User: The target is a Wzt C-terminal domain-containing protein from unclassified Candidatus Rokubacteria.

Target sequence: MLKAMLVCDLVIREEGTRKVSLIGVTHRISASRFPTTTRTLGVYAALTDALGAYRMRLDLTRLEDPTVTEQVGDLTVVFHDRNSLGEVTFDLSDLVLERPGTYQFRLRSDERVVGIVSLDVVQSLQAGGGP

Starting binder sequence: MKIRVSQYFFPGGRIIMEIIIQNDNGEHIFDVELEKDDDGKYDIEISSEDDDEEAEKEAIKYVKEIIK

Computed backbone of the complex, before any changes:
């Protein structure tokens, strides 16, 4: 069962405290030109209330053309009891976005979508280009 | 006994994992690094400040289930 799923600019893992910091939690990013490459981007998910091993994959789809889907990560999570917490973080630095649009990150276990988080990617106007 | 796992997937497929096991003796933390080599086998590094025998066995068991 999904407890949380977030998109952010940067994920930081604190060595001394073992805590995860999500920097710049958002649902929107902008770029002046496309294709654009994310310098930092992260997807965080927290899972509980499950038993067994789950092979997870993270897919990225632009809703304007959902026939094009990219796998951007995969890992396996194992739950030995329903009270266990599984945290997964995907570091998506250097992800190339071809077009502006409404993107969805979809976390899947086999054929079942376990979680979705949207990211609006917009084209910004260049400030120095105007009159 | 409670088990909490945080996994961090990086570009190129490297995974860093923190396994936190809470048992009657307290909280035990294991740091794991996983990376597939060219043969499809995992290079595994496990480290801990703790030597609780029960917790270590559970952490190793967890890793074995993942790389299977």
């Amino acid at each position: 069962m999904l407890k949380a799923m977030l998109v952010c600019d940067l994920v930081i893992r604190e060595e001394g405290t073992r805590k995860v910091s999500l920097i710049g939690v958002t649902h929107r990013i902008s770029a002046s030109r496309f294709p654009t490459t994310t310098r930092t981007l992260g997807v965080y998910a927290a899972l509980t209330d499950a038993l067994g091993a789950y092979r997870m994959r993270l897919d990225l789809t632009r809703l304007e053309d959902p026939t094009v889907t990219e796998q951007v990560g995969d890992l396996t999570v194992v739950f030995h009891d329903r009270n266990s917490l599984g945290e997964v973080t995907f570091d998506l630095s250097d992800l190339v976005l071809e077009r502006p649009g409404t993107y969805q990150f979809r976390l899947r276990s086999d054929e079942r979508v376990v979680g979705i988080v949207s990211l609006d990617v917009v084209q910004s106007l260049q400030a120095g280009g105007g009159p | 006994m409670k088990i909490r796992v945080s996994q961090y997937f990086f570009p190129g497929g490297r995974i860093i994992m923190e396994i936190i096991i809470q048992n009657d003796n307290g909280e035990h933390i294991f740091d794991v690094e996983l990376e597939k080599d060219d043969d499809g086998k995992y290079d595994i590094e496990i480290s801990s400040e703790d030597d609780d025998e029960e917790a270590e066995k559970e952490a190793i068991k967890y890793v074995k289930e993942i790389i299977k």

Advisor: Every structure and binding outcome here is a computational prediction, not an assay result.

User: The first binder mutant changes phenylalanine 9 to leucine and isoleucine 20 to leucine. What happens?

Advisor: Predicted affinity rises, making this the running best. Leu9, in the binder's first strand, keeps the backbone hydrogen bonds to target Thr89 and Asp91 and the packing against Gly73 and Phe90, but leaves Asp74. Position 20 has no lasting target contact either way. Nearby contacts also shift, and neither edit can be credited alone.

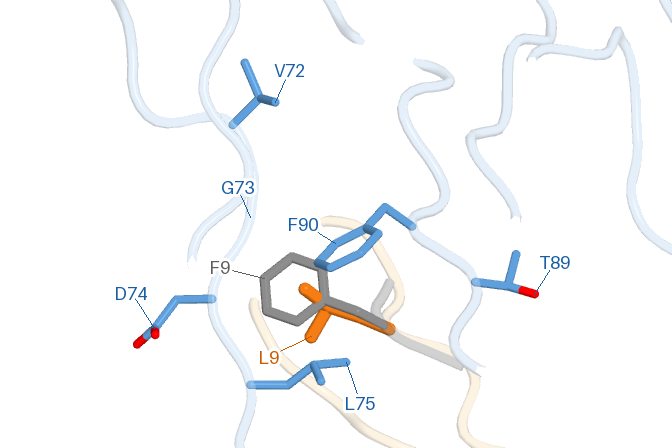
Phenylalanine 9 to leucine near target Gly73 and Phe90, with the old side chain gray, the new orange and target residues blue. These views use one predicted model apiece and draw its polar contacts as dashes; the text goes by what most predictions agree on, which may be fewer bonds.

User: What about lysine 61 to glutamine?

Advisor: It underperforms in silico. Neither side chain at this binder helix position stays in touch with the target, so contacts don't explain the loss.

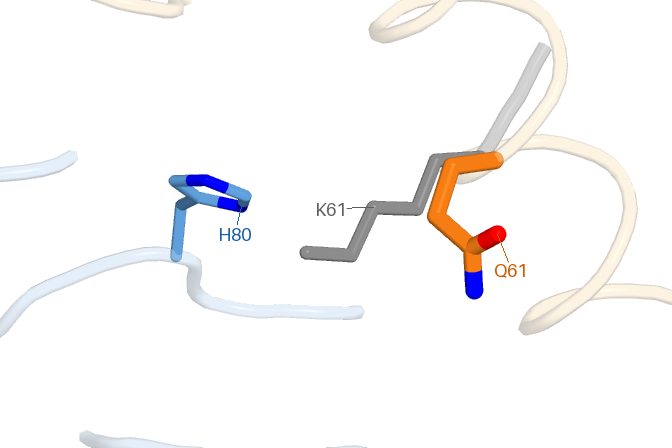
Lysine 61 to glutamine, with target His80.

User: And serine 6 to isoleucine, leucine 9 to alanine and isoleucine 44 to threonine?

Advisor: The calculation favors this mutant, and all three edits carry forward. Binder Ser6 only grazed the target, whereas Ile6 rests against target Val20 and Glu87, plausibly supplying useful nonpolar surface. Binder Ala9 gives up target Gly73 but retains Phe90 and the backbone bonds, so a large side chain seems unnecessary there. Position 44 lies away from the interface.

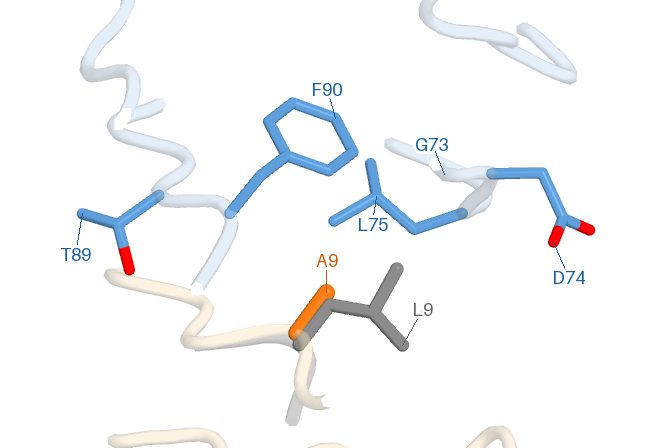
Leucine 9 to alanine, with target Gly73, Thr89 and Phe90.

User: How about valine 5 to tyrosine, phenylalanine 10 to leucine and tyrosine 62 to phenylalanine?

Advisor: Predicted affinity falls sharply, and no reliable complex emerges. In the running best, binder Val5 pairs its backbone with target Glu87, Phe10 leans on target Asp91, and Tyr62 hydrogen-bonds to the backbone of target Val78. Phenylalanine lacks the hydroxyl for that bond, but any of the edits could be responsible.

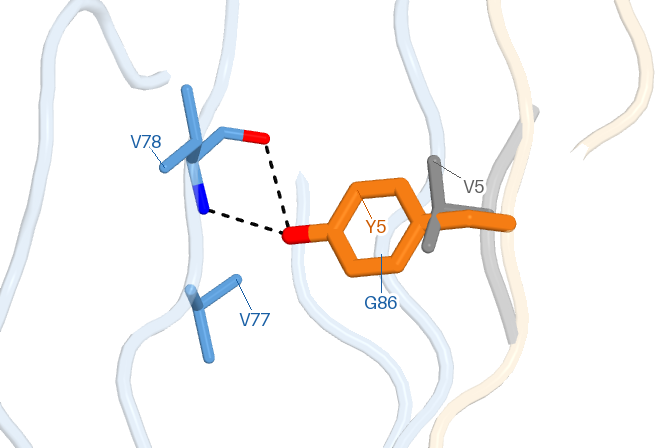
Valine 5 to tyrosine, with target Val77, Val78 and Gly86.

User: What of arginine 4 to methionine, valine 5 to lysine and glutamate 18 to glutamine?

Advisor: This is far inferior by the score, with no dependable binding mode. The edits remove the charges behind two salt bridges, binder Arg4 to target Glu87 and binder Glu18 to target Arg13, and add a charge at position 5. Their effects can't be separated.

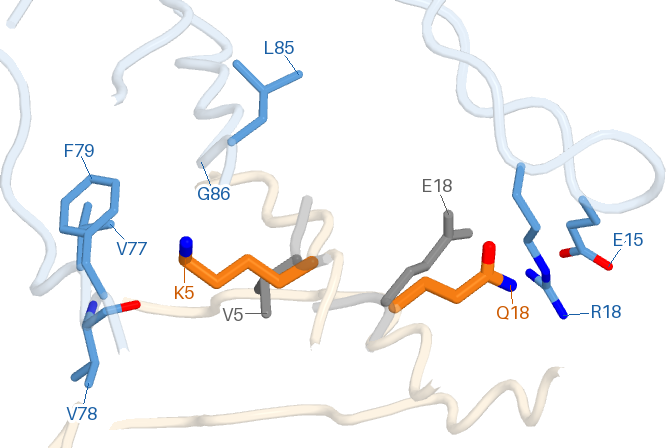
Glutamate 18 to glutamine and valine 5 to lysine, laid onto the earlier pose, with target Arg18, Val77 and Val78.

User: And valine 5 to glutamate alone?

Advisor: The calculation strongly disfavors it and cannot place the binder with confidence. Binder Val5 bonds to target Glu87 through its backbone, yet its side chain evidently matters. Small, branched and nonpolar, valine probably steadies the pairing strand in a way glutamate cannot.

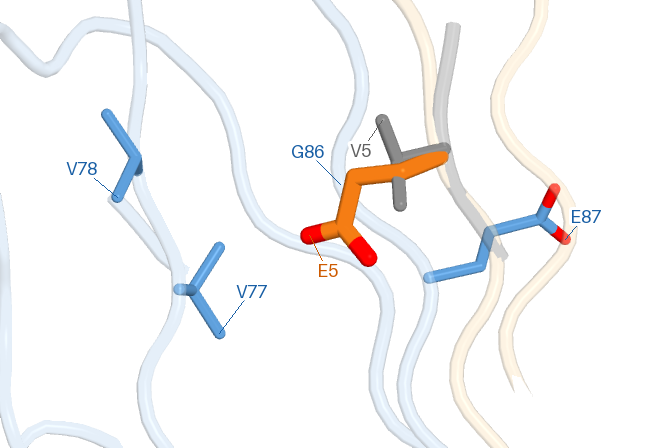
Valine 5 to glutamate, with target Val77, Val78 and Glu87.

User: What does glutamate 18 to aspartate do?

Advisor: Predicted affinity increases, and Asp18 joins the running best. On the binder's second strand, Glu18 formed a salt bridge with target Arg13; Asp18 bridges both Arg13 and Arg18. Binder Asp31 also gains a bridge to target Arg13. The shorter side chain appears to position its charge better between the arginines.

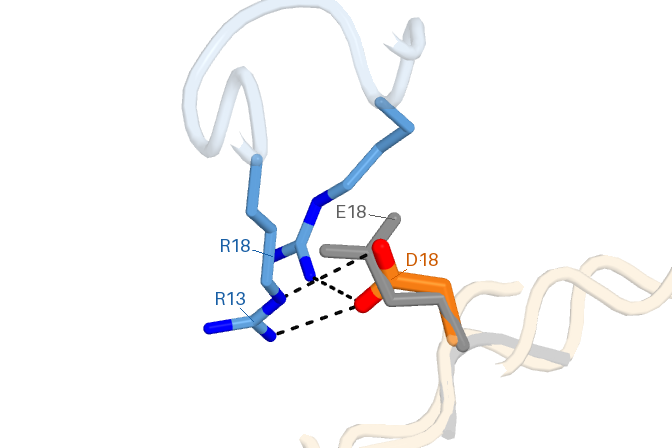
Glutamate 18 to aspartate, with target Arg13 and Arg18.

User: Suppose we change glutamine 22 to aspartate and isoleucine 66 to valine?

Advisor: Predicted affinity holds about level, so the running best stands. Binder Ile66 lies against target Thr76 and Val78, which the shorter valine only brushes. Position 22 makes no persistent contact in either form. That helix packing may be a modest contributor.

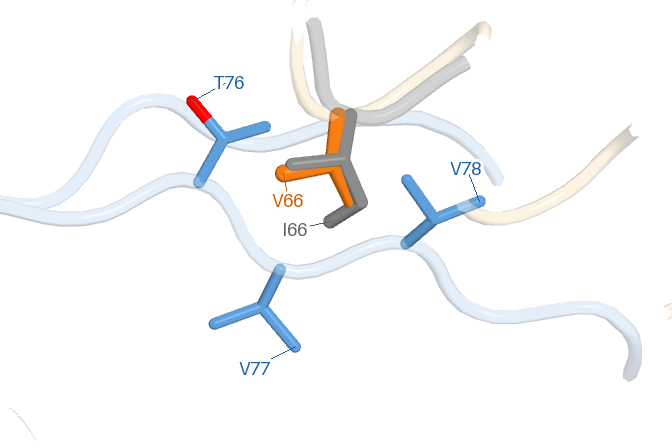
Isoleucine 66 to valine, with target Thr76 and Val78.

User: And phenylalanine 10 to tyrosine?

Advisor: It is about even by the score and isn't kept. Either binder ring rests on target Asp91, and the added hydroxyl finds no new partner.

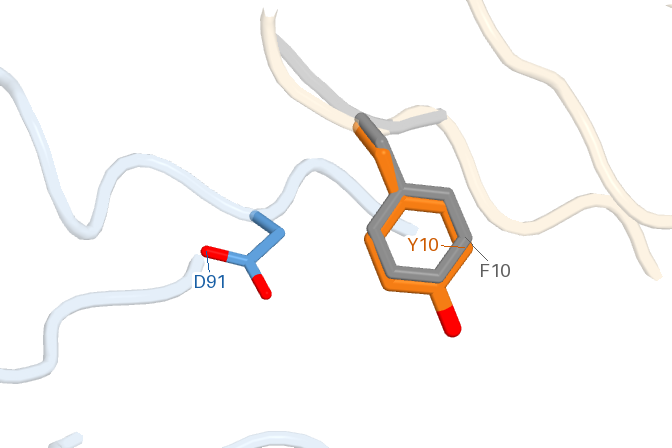
Phenylalanine 10 to tyrosine, with target Asp91.

User: What about arginine 4 to aspartate with phenylalanine 10 to lysine?

Advisor: The calculation shows no real preference, so neither edit is adopted. Binder Arg4 hydrogen-bonded to the backbone of target Arg18; Asp4 instead bonds to and packs against target Leu85, whose backbone also pairs with binder Val5. Binder Lys10 hardly reaches target Asp91. Gains and losses may cancel.

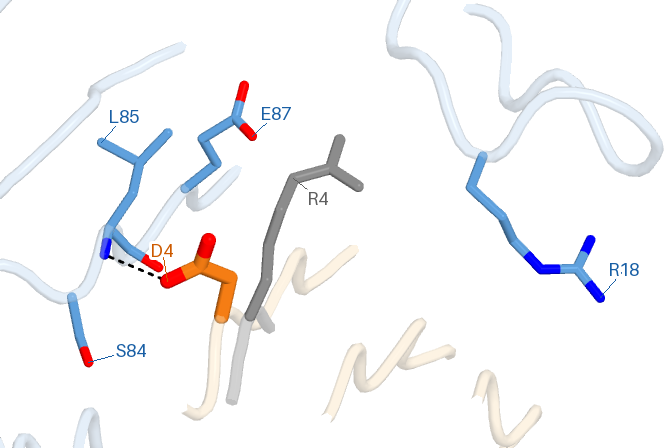
Arginine 4 to aspartate, with target Arg18, Leu85 and Glu87.

User: How do valine 5 to asparagine, alanine 9 to leucine and tyrosine 62 to leucine fare?

Advisor: Predicted affinity decreases. Binder Asn5 adds a hydrogen bond to the backbone of target Val78, and Leu9 regains target Gly73. But binder Leu62 loses tyrosine's hydrogen bond and most of its packing with that same Val78, while binder Glu65 loses its bond to target His80. A loosened helix or the loss of Val5 could explain the result.

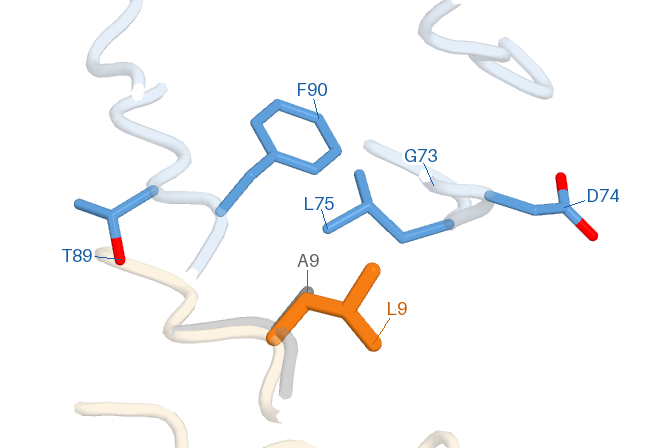
Alanine 9 to leucine, with target Gly73 and Phe90.

User: And arginine 4 to isoleucine, isoleucine 6 to leucine and isoleucine 15 to valine?

Advisor: This mutant underperforms badly in silico, leaving the complex uncertain. Binder Ile6 sat against target Val20 and Glu87, Arg4 bonded to the backbone of target Arg18, and Ile15 only skimmed target Asp74 and Leu75. Leucine suits strands less well than isoleucine, but no single cause is established.

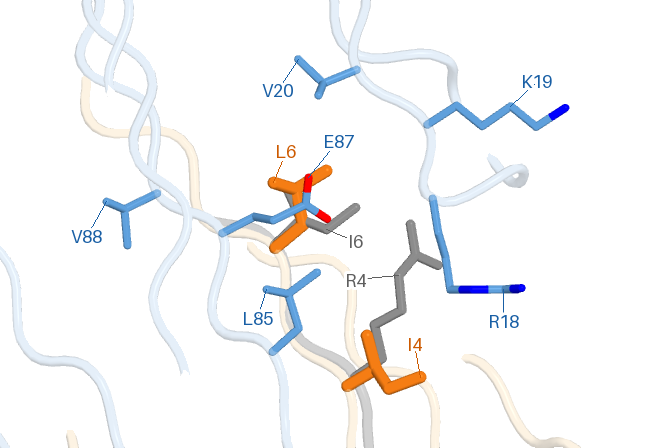
Isoleucine 6 to leucine and arginine 4 to isoleucine, with target Arg18, Val20 and Glu87.

User: What about aspartate 31 to tryptophan?

Advisor: It is disfavored by the calculation. Asp31, on the binder's third strand, bridged target Arg13 and Arg18, while tryptophan merely grazes Arg13. Binder Asp18 also loses its bridge to target Arg18. This patch seems to need negative charge more than bulk.

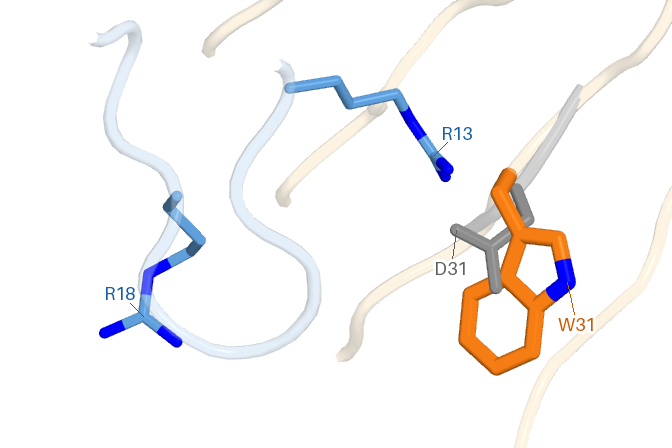
Aspartate 31 to tryptophan, with target Arg13 and Arg18.

User: And glutamine 7 to methionine, phenylalanine 10 to lysine and leucine 20 to phenylalanine?

Advisor: The mutant outperforms in silico and becomes the running best. Binder Met7 trades glutamine's hydrogen bond to the backbone of target Thr76 for packing against Leu75, Thr76, Val77 and Val88, while preserving the strand pairing. Binder Lys10 now forms a salt bridge with target Asp91, and Phe20 lies against target Arg18, as Leu20 had come to do. A flexible nonpolar chain plausibly suits the greasy patch at position 7, though that edit isn't tested alone.

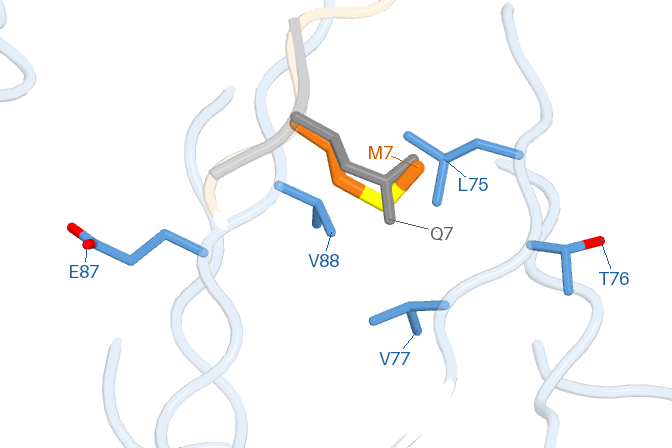
Glutamine 7 to methionine, with target Leu75, Thr76, Val77 and Val88.

User: What does serine 47 to glutamate do?

Advisor: Predicted affinity falls steeply, and the model finds no trustworthy arrangement. Ser47, in the binder's fourth strand, has no regular target contact, so the interface offers no explanation. The binder's own fold might be disturbed.

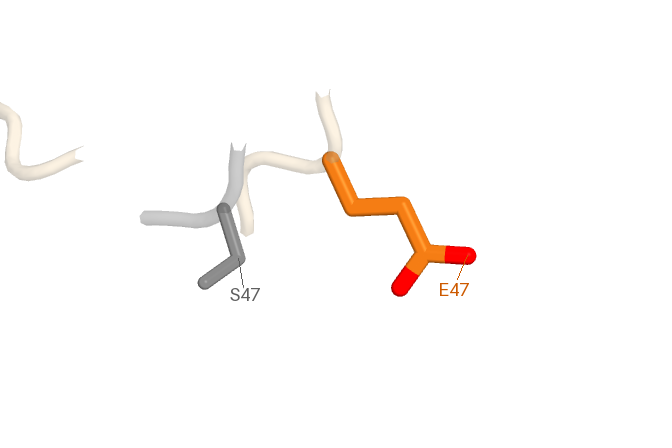
Serine 47 to glutamate, laid onto the earlier pose, with no target residue close enough to draw.

User: How about valine 5 to tyrosine with phenylalanine 20 to tyrosine?

Advisor: By the score, it is much inferior. Binder Tyr5 still pairs with target Glu87, and Tyr20 adds a hydrogen bond to the backbone of target Arg18. However, binder Ile3, Arg4 and Met7 lose contact with target Ser84, Leu85 and Thr76, respectively. Bulk at position 5 may unseat the strand, consistent with the losses in every mutant that replaces Val5.

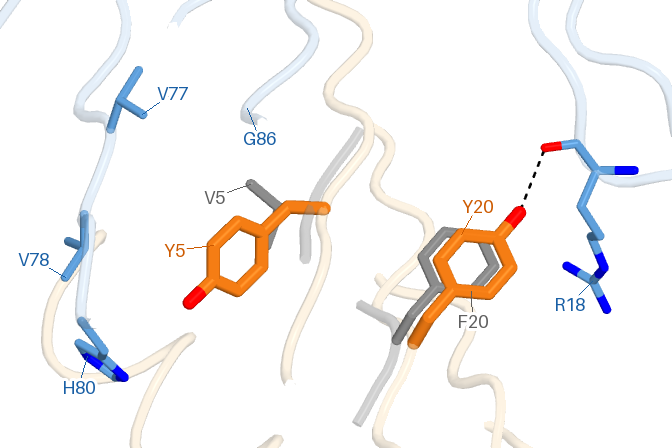
Valine 5 to tyrosine and phenylalanine 20 to tyrosine, with target Arg18, Val77 and Val78.

User: And arginine 4 to aspartate, glutamine 22 to aspartate and glutamate 49 to aspartate?

Advisor: Predicted affinity is essentially unchanged, and the running best stays. Binder Asp4 and Asp22 both form salt bridges with target Arg18, but binder Asp18 and Asp31 lose theirs to it. The arginine seems simply to switch partners. Binder position 49, in a loop, remains off the interface.

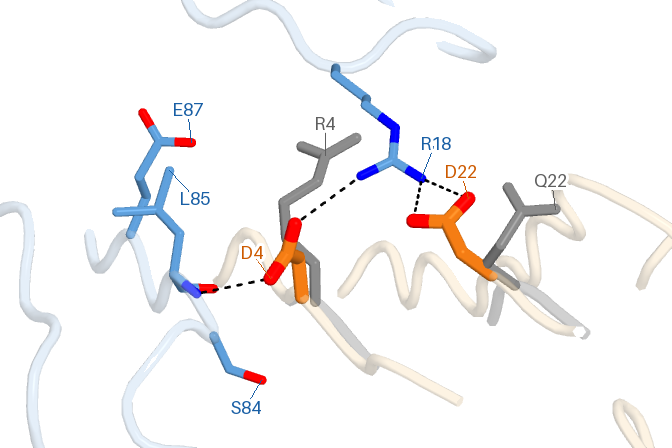
Arginine 4 to aspartate and glutamine 22 to aspartate, with target Arg18 and Leu85.

User: Which design is best overall?

Advisor: The one carrying Ile6, Met7, Ala9, Lys10, Asp18, Phe20 and Thr44. Its predicted affinity is far above the starting binder's, and its modelled interface is confident.

Final binder sequence: MKIRVIMYAKPGGRIIMDIFIQNDNGEHIFDVELEKDDDGKYDTEISSEDDDEEAEKEAIKYVKEIIK

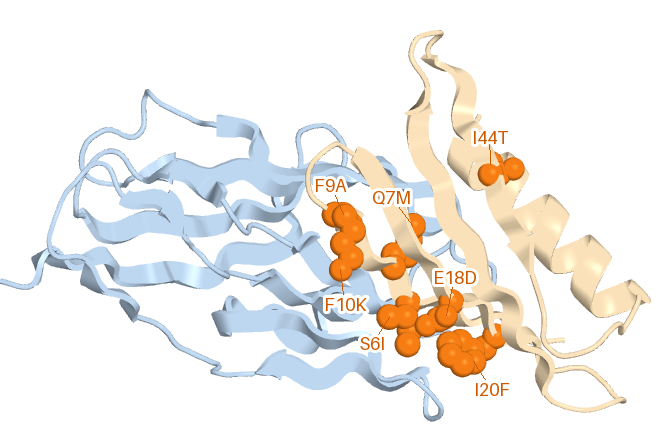
The final complex, with the target pale blue, the binder pale orange and side chains that differ from the start as orange spheres.

User: What does this target want from a binder?

Advisor: The predictions favor a strand whose backbone, at binder positions 5, 7 and 9, pairs with target Glu87, Thr89 and Asp91. The best design has valine at 5, isoleucine at 6 against target Val20, and methionine at 7 against target Leu75, Val77 and Val88. Binder Tyr8 covers target Val11, Arg13 and Val20. Alanine suffices at 9, and 10 accepts an aromatic ring or lysine beside target Asp91.

The predictions also favor aspartates at binder positions 18 and 31, facing target Arg13 and Arg18, while further acids nearby bring no clear gain. Binder Tyr62 is worth retaining against target Val78, although its replacements come only alongside other edits.

They disfavor charged, polar or bulky replacements for binder Val5, and tryptophan in place of Asp31. Even binder Ser47 and Lys61, without lasting target contacts, should not be assumed free to change.